# Nanobody variants against a Bacteroidota anti-sigma factor antagonist

Target, the anti-sigma factor antagonist from Bacteroidota: MGFSVKKEIFEKYTALTIGGSLDSSTAPQFGEEVKQVVTQNPQALVLYVEELSFMSSAGLRMLIFAKQKLGTTASLILVRPQEQLLETLRMTGLIFSVNIVDQYPE

Starting nanobody, numbered sequentially along the chain: QVQLVESGGGLVQPGGSLRLSCAASGFTISDSLMGWYRQAPGKQRELVARFIIGVTTKYADSVKGRFTISGDNAKNTVYLQMNSLKPEDTAVYYCNAADVMAGIYPDLETYWGQGTQVTVSS

The predicted pose of the binder on its target:
Amino acid sequence: MGFSVKKEIFEKYTALTIGGSLDSSTAPQFGEEVKQVVTQNPQALVLYVEELSFMSSAGLRMLIFAKQKLGTTASLILVRPQEQLLETLRMTGLIFSVNIVDQYPE
Amino acid sequence: QVQLVESGGGLVQPGGSLRLSCAASGFTISDSLMGWYRQAPGKQRELVARFIIGVTTKYADSVKGRFTISGDNAKNTVYLQMNSLKPEDTAVYYCNAADVMAGIYPDLETYWGQGTQVTVSS
């Protein structure tokens, strides 16, 4: 299954559904979607990552970029991350900077 | 070429304050795990504070509540605000830059500044 990203815009948040692998070859596409989202000043960026099986350092940098652009006024929410991604978030300390949930809206 | 230049150290009385600066060149601080470490004579270098700007922050227990790490992306500079200084804070303070994945892959390339001396004496 190749990399995929689908954007849906809602009144109070924007959702990106991401599947496959987020690596150096696919991170630019994800980055462009993030840049478009932040210009719309959403209250939250929601990432549905249940089908995201891999994230490289390039992918992680885009997640960091997203959090930095959202700042303190908007939330970065990850829905149903796989255990490998969770472990990466724990080891880098990013787990404290994102909201992890089983479903959204809750 | 990556370079980290610390400044702002000096001699201060107990209870005093200092602000250290780390001017970075050759990379963008917001993309990195930036940190301050210190080494007192005869001791191993130890973490003081580290962060990814706007994302994560960690302090050593011994400095929590007294020290604050921050950054200015426009100046590509990291700071350490040091308040309520104690004699045991006396050390050479080093700026460090590492890949954000360095917590997982410790062999990743890291960069150190030359250090700045902080002396807290009564």
């Amino acid at each position: 299954m190749g990399f995929s990203v689908k954007k849906e815009i809602f009144e109070k948040y924007t959702a990106l559904t991401i599947g496959g692998s987020l690596d150096s070859s696919t991170a630019p596409q994800f980055g462009e979607e993030v840049k478009q989202v932040v210009t719309q000043n959403p209250q939250a960026l929601v990432l549905y990552v249940e089908e995201l099986s891999f994230m490289s350092s390039a992918g992680l940098r885009m997640l960091i970029f997203a959090k930095q652009k959202l700042g303190t006024t908007a939330s970065l929410i990850l829905v149903r991350p796989q255990e490998q991604l969770l472990e990466t978030l724990r080891m880098t300390g990013l787990i404290f900077s994102v909201n992890i949930v089983d479903q959204y809206p809750e | 070429q990556v370079q980290l230049v610390e400044s702002g150290g000096g001699l201060v009385q107990p209870g005093g304050s200092l602000r250290l600066s780390c001017a970075a060149s050759g990379f963008t601080i917001s993309d990195s795990l930036m940190g301050w470490y210190r080494q007192a004579p005869g001791k191993q270098r130890e973490l003081v504070a580290r962060f990814i700007i706007g994302v994560t922050t960690k302090y050593a227990d011994s400095v929590k509540g007294r020290f604050t790490i921050s950054g200015d992306n426009a100046k590509n500079t990291v700071y350490l605000q040091m308040n309520s200084l104690k004699p045991e804070d006396t050390a050479v303070y080093y700026c460090n830059a590492a890949d954000v994945m360095a917590g997982i892959y410790p062999d990743l390339e890291t960069y150190w500044g030359q250090g700045t001396q902080v002396t807290v004496s009564s």

All structures and changes in binding described here were computed, and none was checked by measurement.

1. V55→Q/T56→S, in the nanobody's CDR2, gave a poorer predicted binder. V55 had rested against target K67, Q68 and L94, with a backbone hydrogen bond to S97, while T56 lay against target G93 and L94. The variant could not be placed reliably. Both mutations made this stretch more polar, which may have suited L94 badly, but their effects were not separated.

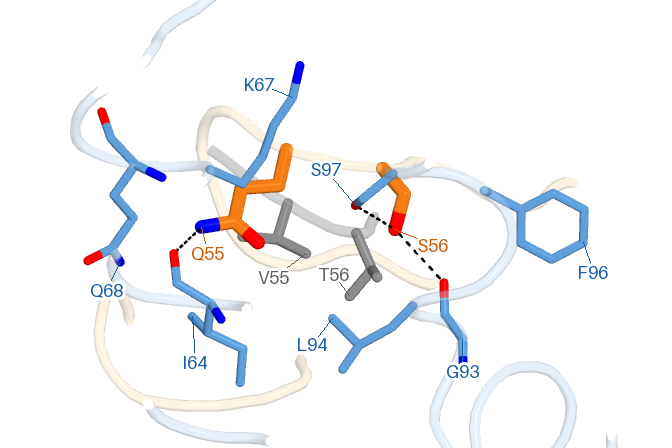
V55→Q/T56→S near target K67, Q68, G93, L94 and S97, with old side chains in gray, new ones in orange and target residues in blue. These views use one predicted model apiece and draw its polar contacts as dashes; the discussion ignores those that don't recur across predictions.

2. I104→L, in CDR3, scored level with the parent sequence. Leucine kept the contacts with target T88 and M91 but not T92. Nanobody T56 meanwhile left target L94 and formed a hydrogen bond to the backbone of G93. Position 104 seemed to tolerate a differently branched aliphatic side chain, and the parent sequence was retained.

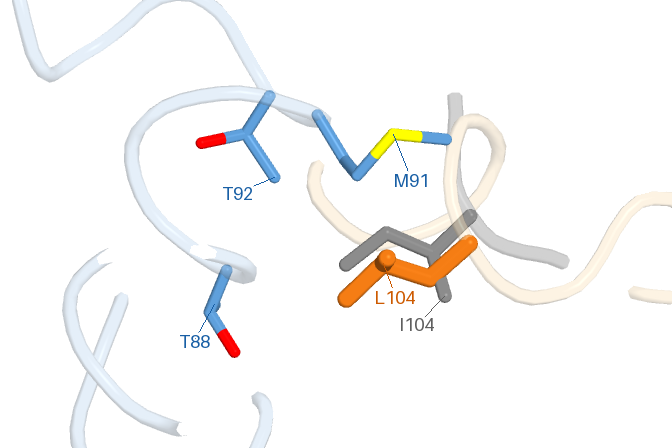
I104→L beside target T88, M91 and T92.

3. V100→W, in CDR3, was predicted to bind more weakly. Valine had made a hydrophobic contact with I64 on a target helix, and tryptophan gave no dependable model of the complex. The indole ring was probably too large for this spot.

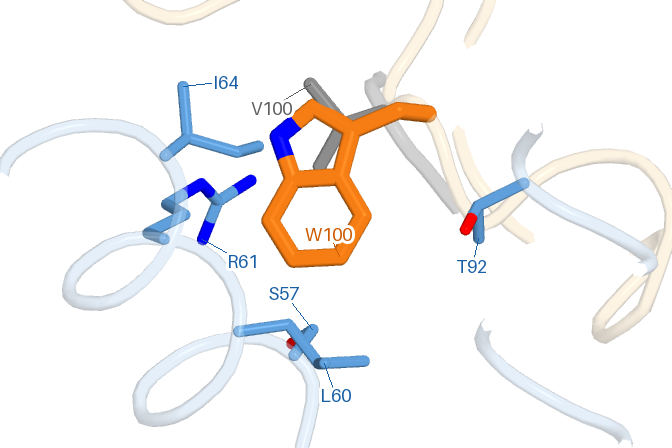
V100→W with target S57, L60, R61, I64 and T92.

4. I104→R scored below the parent sequence. Isoleucine had sat against target T88, M91 and T92, whereas the arginine variant's placement was uncertain. A long, charged side chain was plausibly a poor match for the methyl groups and methionine of this patch.

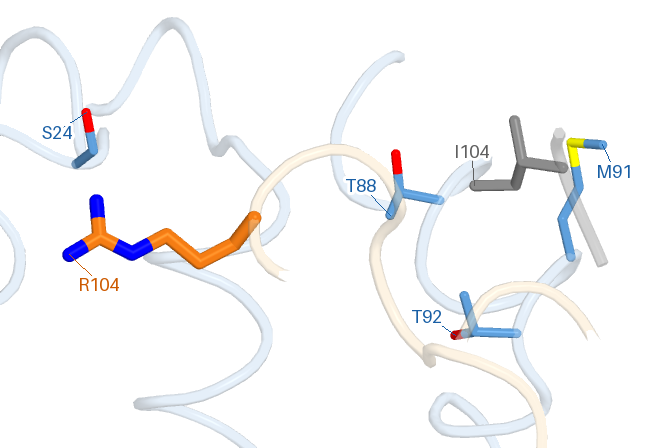
I104→R, overlaid on the parent sequence's pose, with target T88, M91 and T92.

5. D31→T, in CDR1, was a predicted gain and became the parent sequence. Aspartate had only grazed target R61, but threonine settled against both R61 and I64. Its methyl group likely suited the isoleucine and the hydrocarbon part of the arginine better than a carboxylate did. The gain came even though nanobody T56 lost contact with target G93.

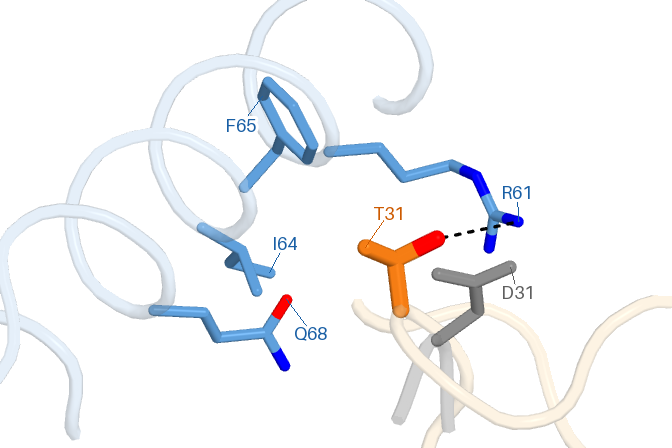
D31→T with target R61, I64, F65 and Q68.

6. With T31→H, the nanobody was predicted to bind more weakly. No trustworthy pose emerged to show what replaced threonine's contacts with target R61 and I64. The imidazole ring may have been too bulky to sit as close to the helix.

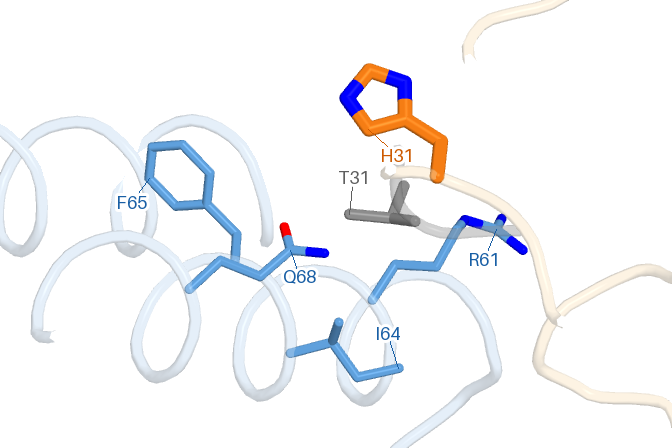
T31→H with target R61, I64, F65 and Q68.

7. D99→Y, in CDR3, produced a large predicted loss. Aspartate had been hydrogen-bonded to target S57 in the parent sequence and had formed a salt bridge with R61 in the starting design. The variant's binding mode was unresolved. Tyrosine removed the charge and added a large ring, either of which could have disrupted this polar site.

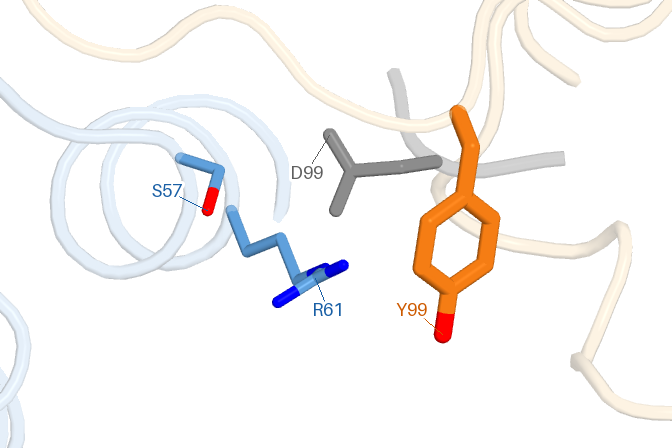
D99→Y beside target S57 and R61.

8. I52→L, in CDR2, scored far below the parent sequence. Isoleucine had lain against target I64, and the leucine variant could not be positioned with confidence. Because the two residues match in size and are both hydrophobic, the result suggested that shape mattered, perhaps isoleucine's branch next to the backbone.

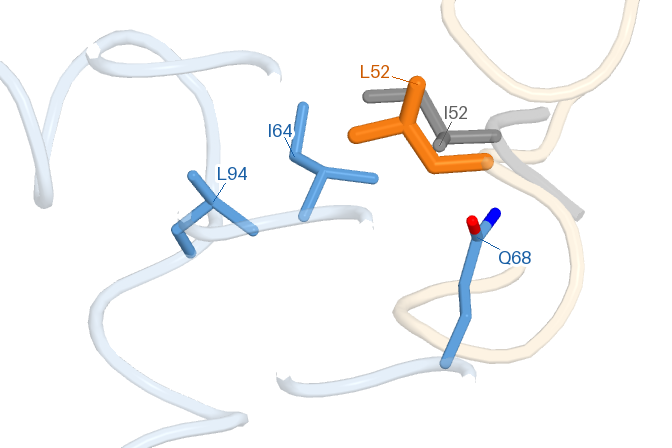
I52→L with target I64, Q68 and L94.

9. S30→E/T31→V, in CDR1, made a poorer predicted binder. The backbone of S30 had been hydrogen-bonded to target Q68, and T31 had touched target R61 and I64. The modelled complex was too uncertain to read. The added charge and length at 30 or the missing hydroxyl at 31 could have been responsible.

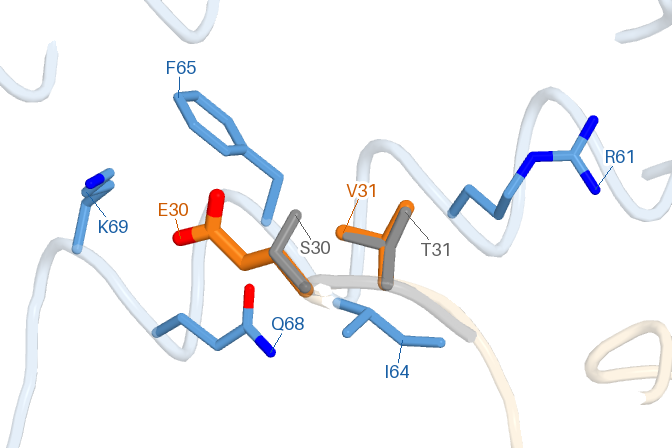
S30→E/T31→V with target R61, I64, F65, Q68 and K69.

10. S30→T/I104→V was predicted to bind more tightly, and both mutations were carried forward. T30 kept the backbone hydrogen bond to target Q68, and V104 met target T88 and M91 as isoleucine had in the parent sequence. These unchanged contacts did not explain the gain, and neither mutation could be credited alone. The smaller valine was evidently enough to reach the M91 patch.

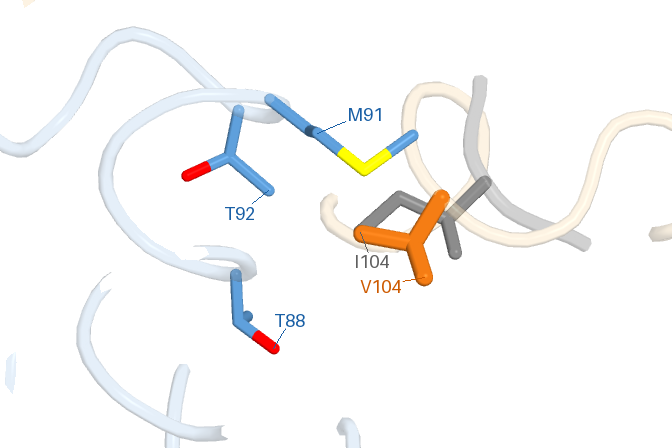
I104→V beside target T88, M91 and T92.

11. I52→R/G103→N, in CDR2 and CDR3, was a much poorer predicted binder. I52 had been in contact with target I64, while G103 only skimmed target M91. No reliable pose was found. Placing a charge against I64 was a plausible cause, given that even leucine had fared badly at 52, although asparagine may have contributed.

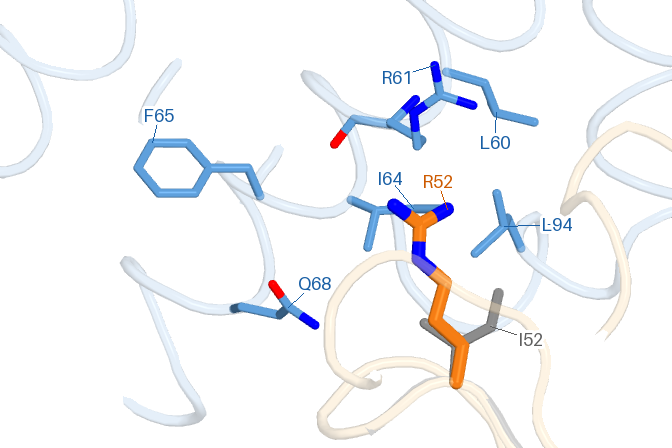
I52→R, overlaid on the parent sequence's pose, with target L60, R61, I64 and L94.

12. For V55→T/T56→S, the predicted loss was large. V55 had touched target Q68 and L94 and made its backbone hydrogen bond to S97, and T56 had also leaned on L94. The variant lacked a credible placement. Threonine kept valine's shape but traded a methyl for a hydroxyl, and serine dropped another methyl, so less nonpolar surface may have been available to L94. As in variant 1, which shared T56→S, the loss could not be assigned to either position.

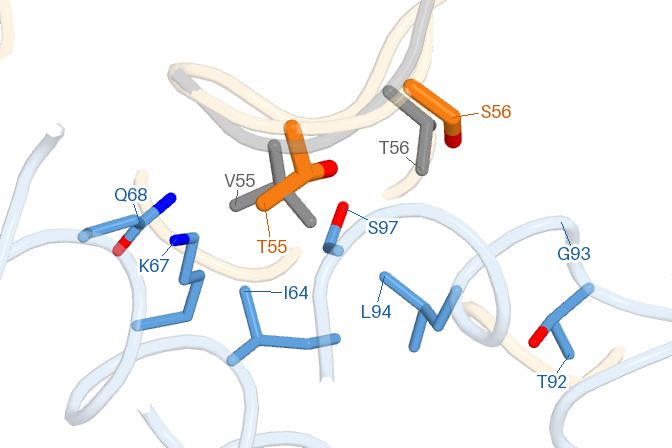
V55→T/T56→S with target K67, Q68, G93, L94 and S97.

13. T31→Y/D99→Y scored far below the parent sequence. T31 had rested on target R61 and I64, and D99 had held both a hydrogen bond to target S57 and a salt bridge with R61. With tyrosines at both positions, the pose was undetermined. D99→Y alone had already caused a large predicted loss, so this variant said little about tyrosine at 31.

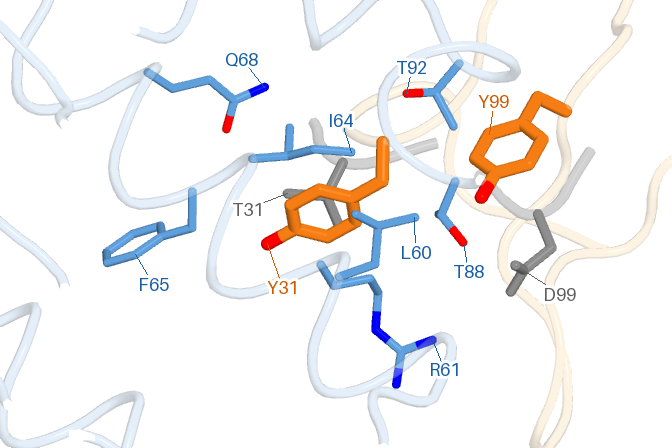
T31→Y/D99→Y with target L60, R61, I64 and F65.

14. G103→K gave a better predicted binder, which became the parent sequence. Like glycine, lysine made only marginal contact with target M91, but nanobody M101 gained a contact with S56 in a target loop. Lysine's own contacts did not account for the gain. It may have acted through its charge or by adjusting the conformation of CDR3.

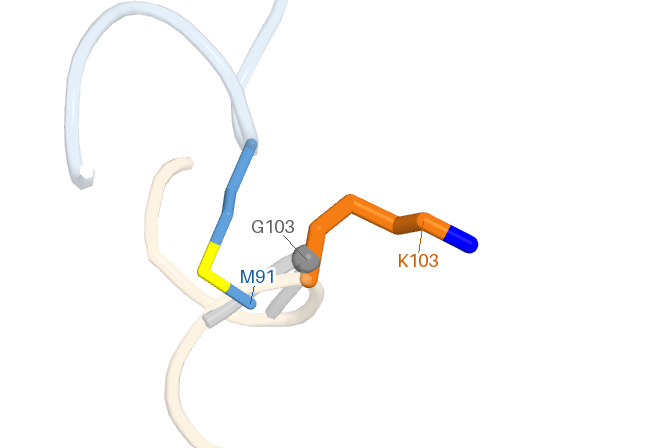
G103→K near target M91.

15. V100→L was predicted to bind much more weakly. Valine had nestled against target L60, R61 and I64, and leucine kept L60 and I64 but not R61. The salt bridge from nanobody D99 to target R61 also disappeared, as did the contact between nanobody V55 and target L94. Together with the tryptophan result, this suggested a tight space in which a larger side chain disturbed neighbouring interactions.

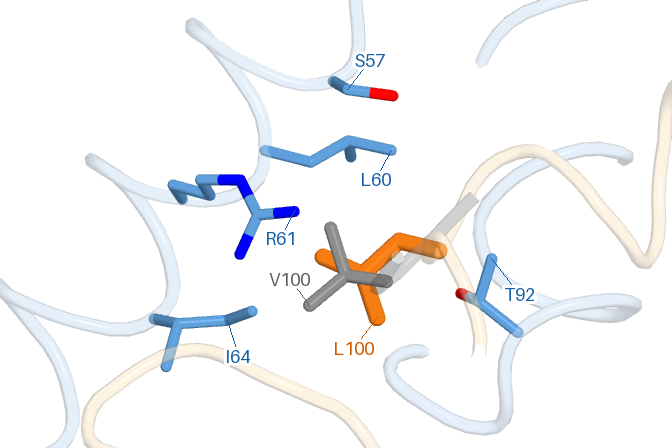
V100→L with target S57, L60, R61, I64 and T92.

16. K103→D brought a large predicted loss. Lysine had merely brushed target M91, yet the aspartate variant had no well-defined pose. The loss of so light a contact did not explain the result. A preference for positive over negative charge would fit both single mutations at 103, though an effect on loop shape was also possible.

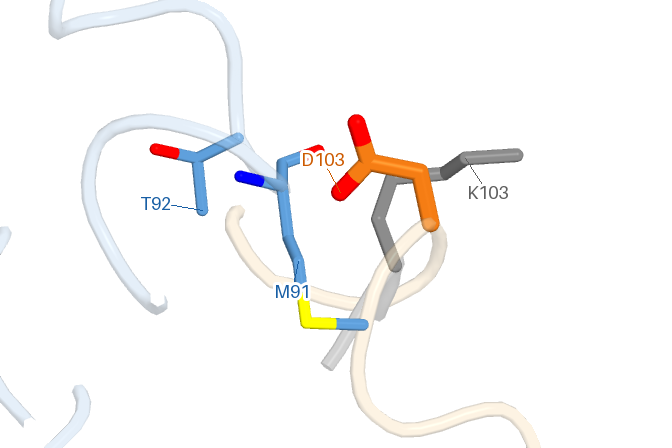
K103→D, overlaid on the parent sequence's pose, near target M91 and T92.

17. M101→L, in CDR3, scored below the parent sequence. Methionine had stretched across target S56, S57, L60 and T88. Leucine kept the others but did not reach T88, and a new contact between nanobody V100 and target S57 did not compensate. Methionine's longer, flexible chain probably spanned this site better.

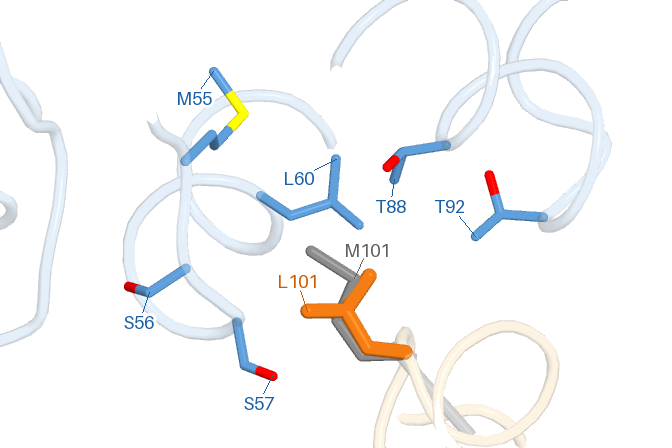
M101→L with target M55, S56, S57, L60, T88 and T92.

18. I53→S/Y105→F, in CDR2 and CDR3, was a poorer predicted binder. Serine preserved the backbone hydrogen bond from position 53 to target Q68, and neither aromatic residue at 105 held a persistent contact with the target. The contacts therefore left the loss unexplained. Either mutation might have altered how its loop was supported.

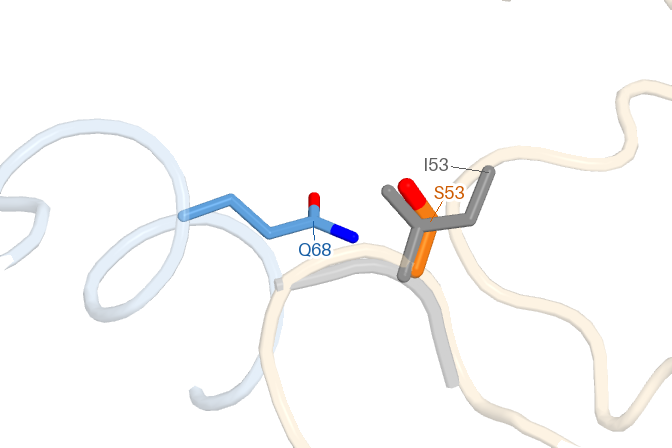
I53→S beside target Q68.

19. M101→H was predicted to bind far more weakly. In place of methionine's contacts with target S56, S57, L60 and T88, histidine only grazed S57, and the nanobody shifted on the target. Nanobody V55, V100 and V104 lost their contacts with target L94, I64 and T88, respectively, while nanobody Y105 and L108 came to meet target F54 and M91. A rigid, polar ring apparently could not stand in for methionine as an anchor.

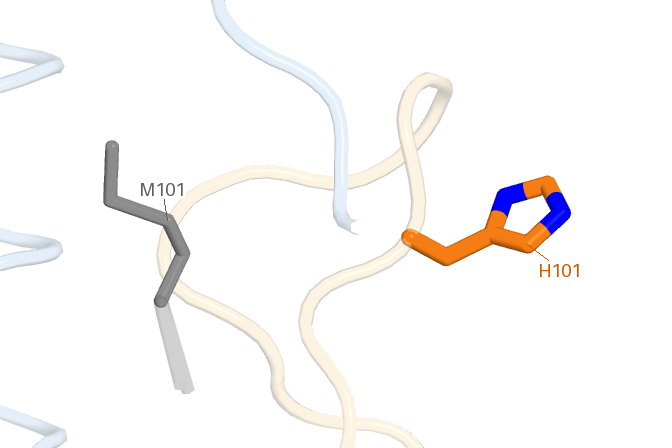
M101→H, with the parent sequence's structure overlaid on the new pose and no target residue close enough to be drawn.

The best design was variant 14, which carried S30→T/D31→T/G103→K/I104→V. It scored far above the starting nanobody, and its interface was predicted with moderate confidence.

Final sequence: QVQLVESGGGLVQPGGSLRLSCAASGFTITTSLMGWYRQAPGKQRELVARFIIGVTTKYADSVKGRFTISGDNAKNTVYLQMNSLKPEDTAVYYCNAADVMAKVYPDLETYWGQGTQVTVSS

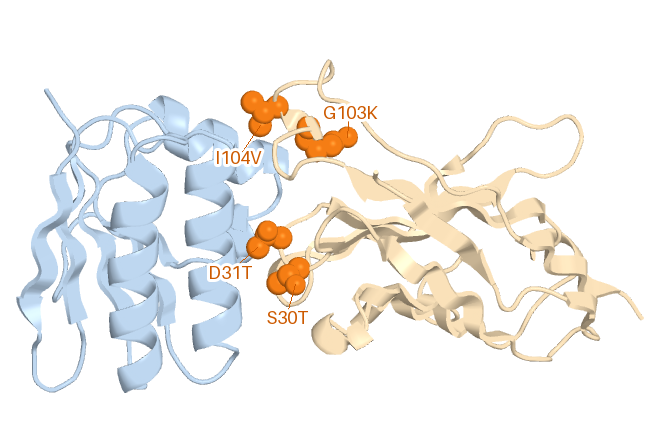
The whole final complex, with the target in pale blue, the nanobody in pale orange and side chains that differ from the start as orange spheres.

The predictions favored closely fitting, mostly nonpolar side chains against the target helix bearing L60, R61 and I64. On the nanobody, these were threonine at 31, isoleucine at 52 and valine at 100, all compact and branched next to the backbone. In CDR3, they also favored aspartate at 99 to pair with target S57 and R61, methionine at 101 to reach from target S56 and L60 to T88, and an aliphatic residue at 104 against target T88 and M91. Lysine was the preferred residue tried at 103, despite making little direct contact.

The backbones of nanobody T30 and I53 formed hydrogen bonds to target Q68, and that of V55 to target S97, with the V55 side chain against target K67 and L94. The evidence on side chains at 30, 53, 55 and 56 came only from paired mutations, but it supported keeping them as in the final design.

The predictions argued against rings at 31, 99, 100 and 101, aspartate at 103, arginine at 104 and a more polar pair at 55 and 56. Even conservative swaps to leucine were predicted losses at 52, 100 and 101, so this target appeared to need the matching shape at those positions as well as hydrophobicity.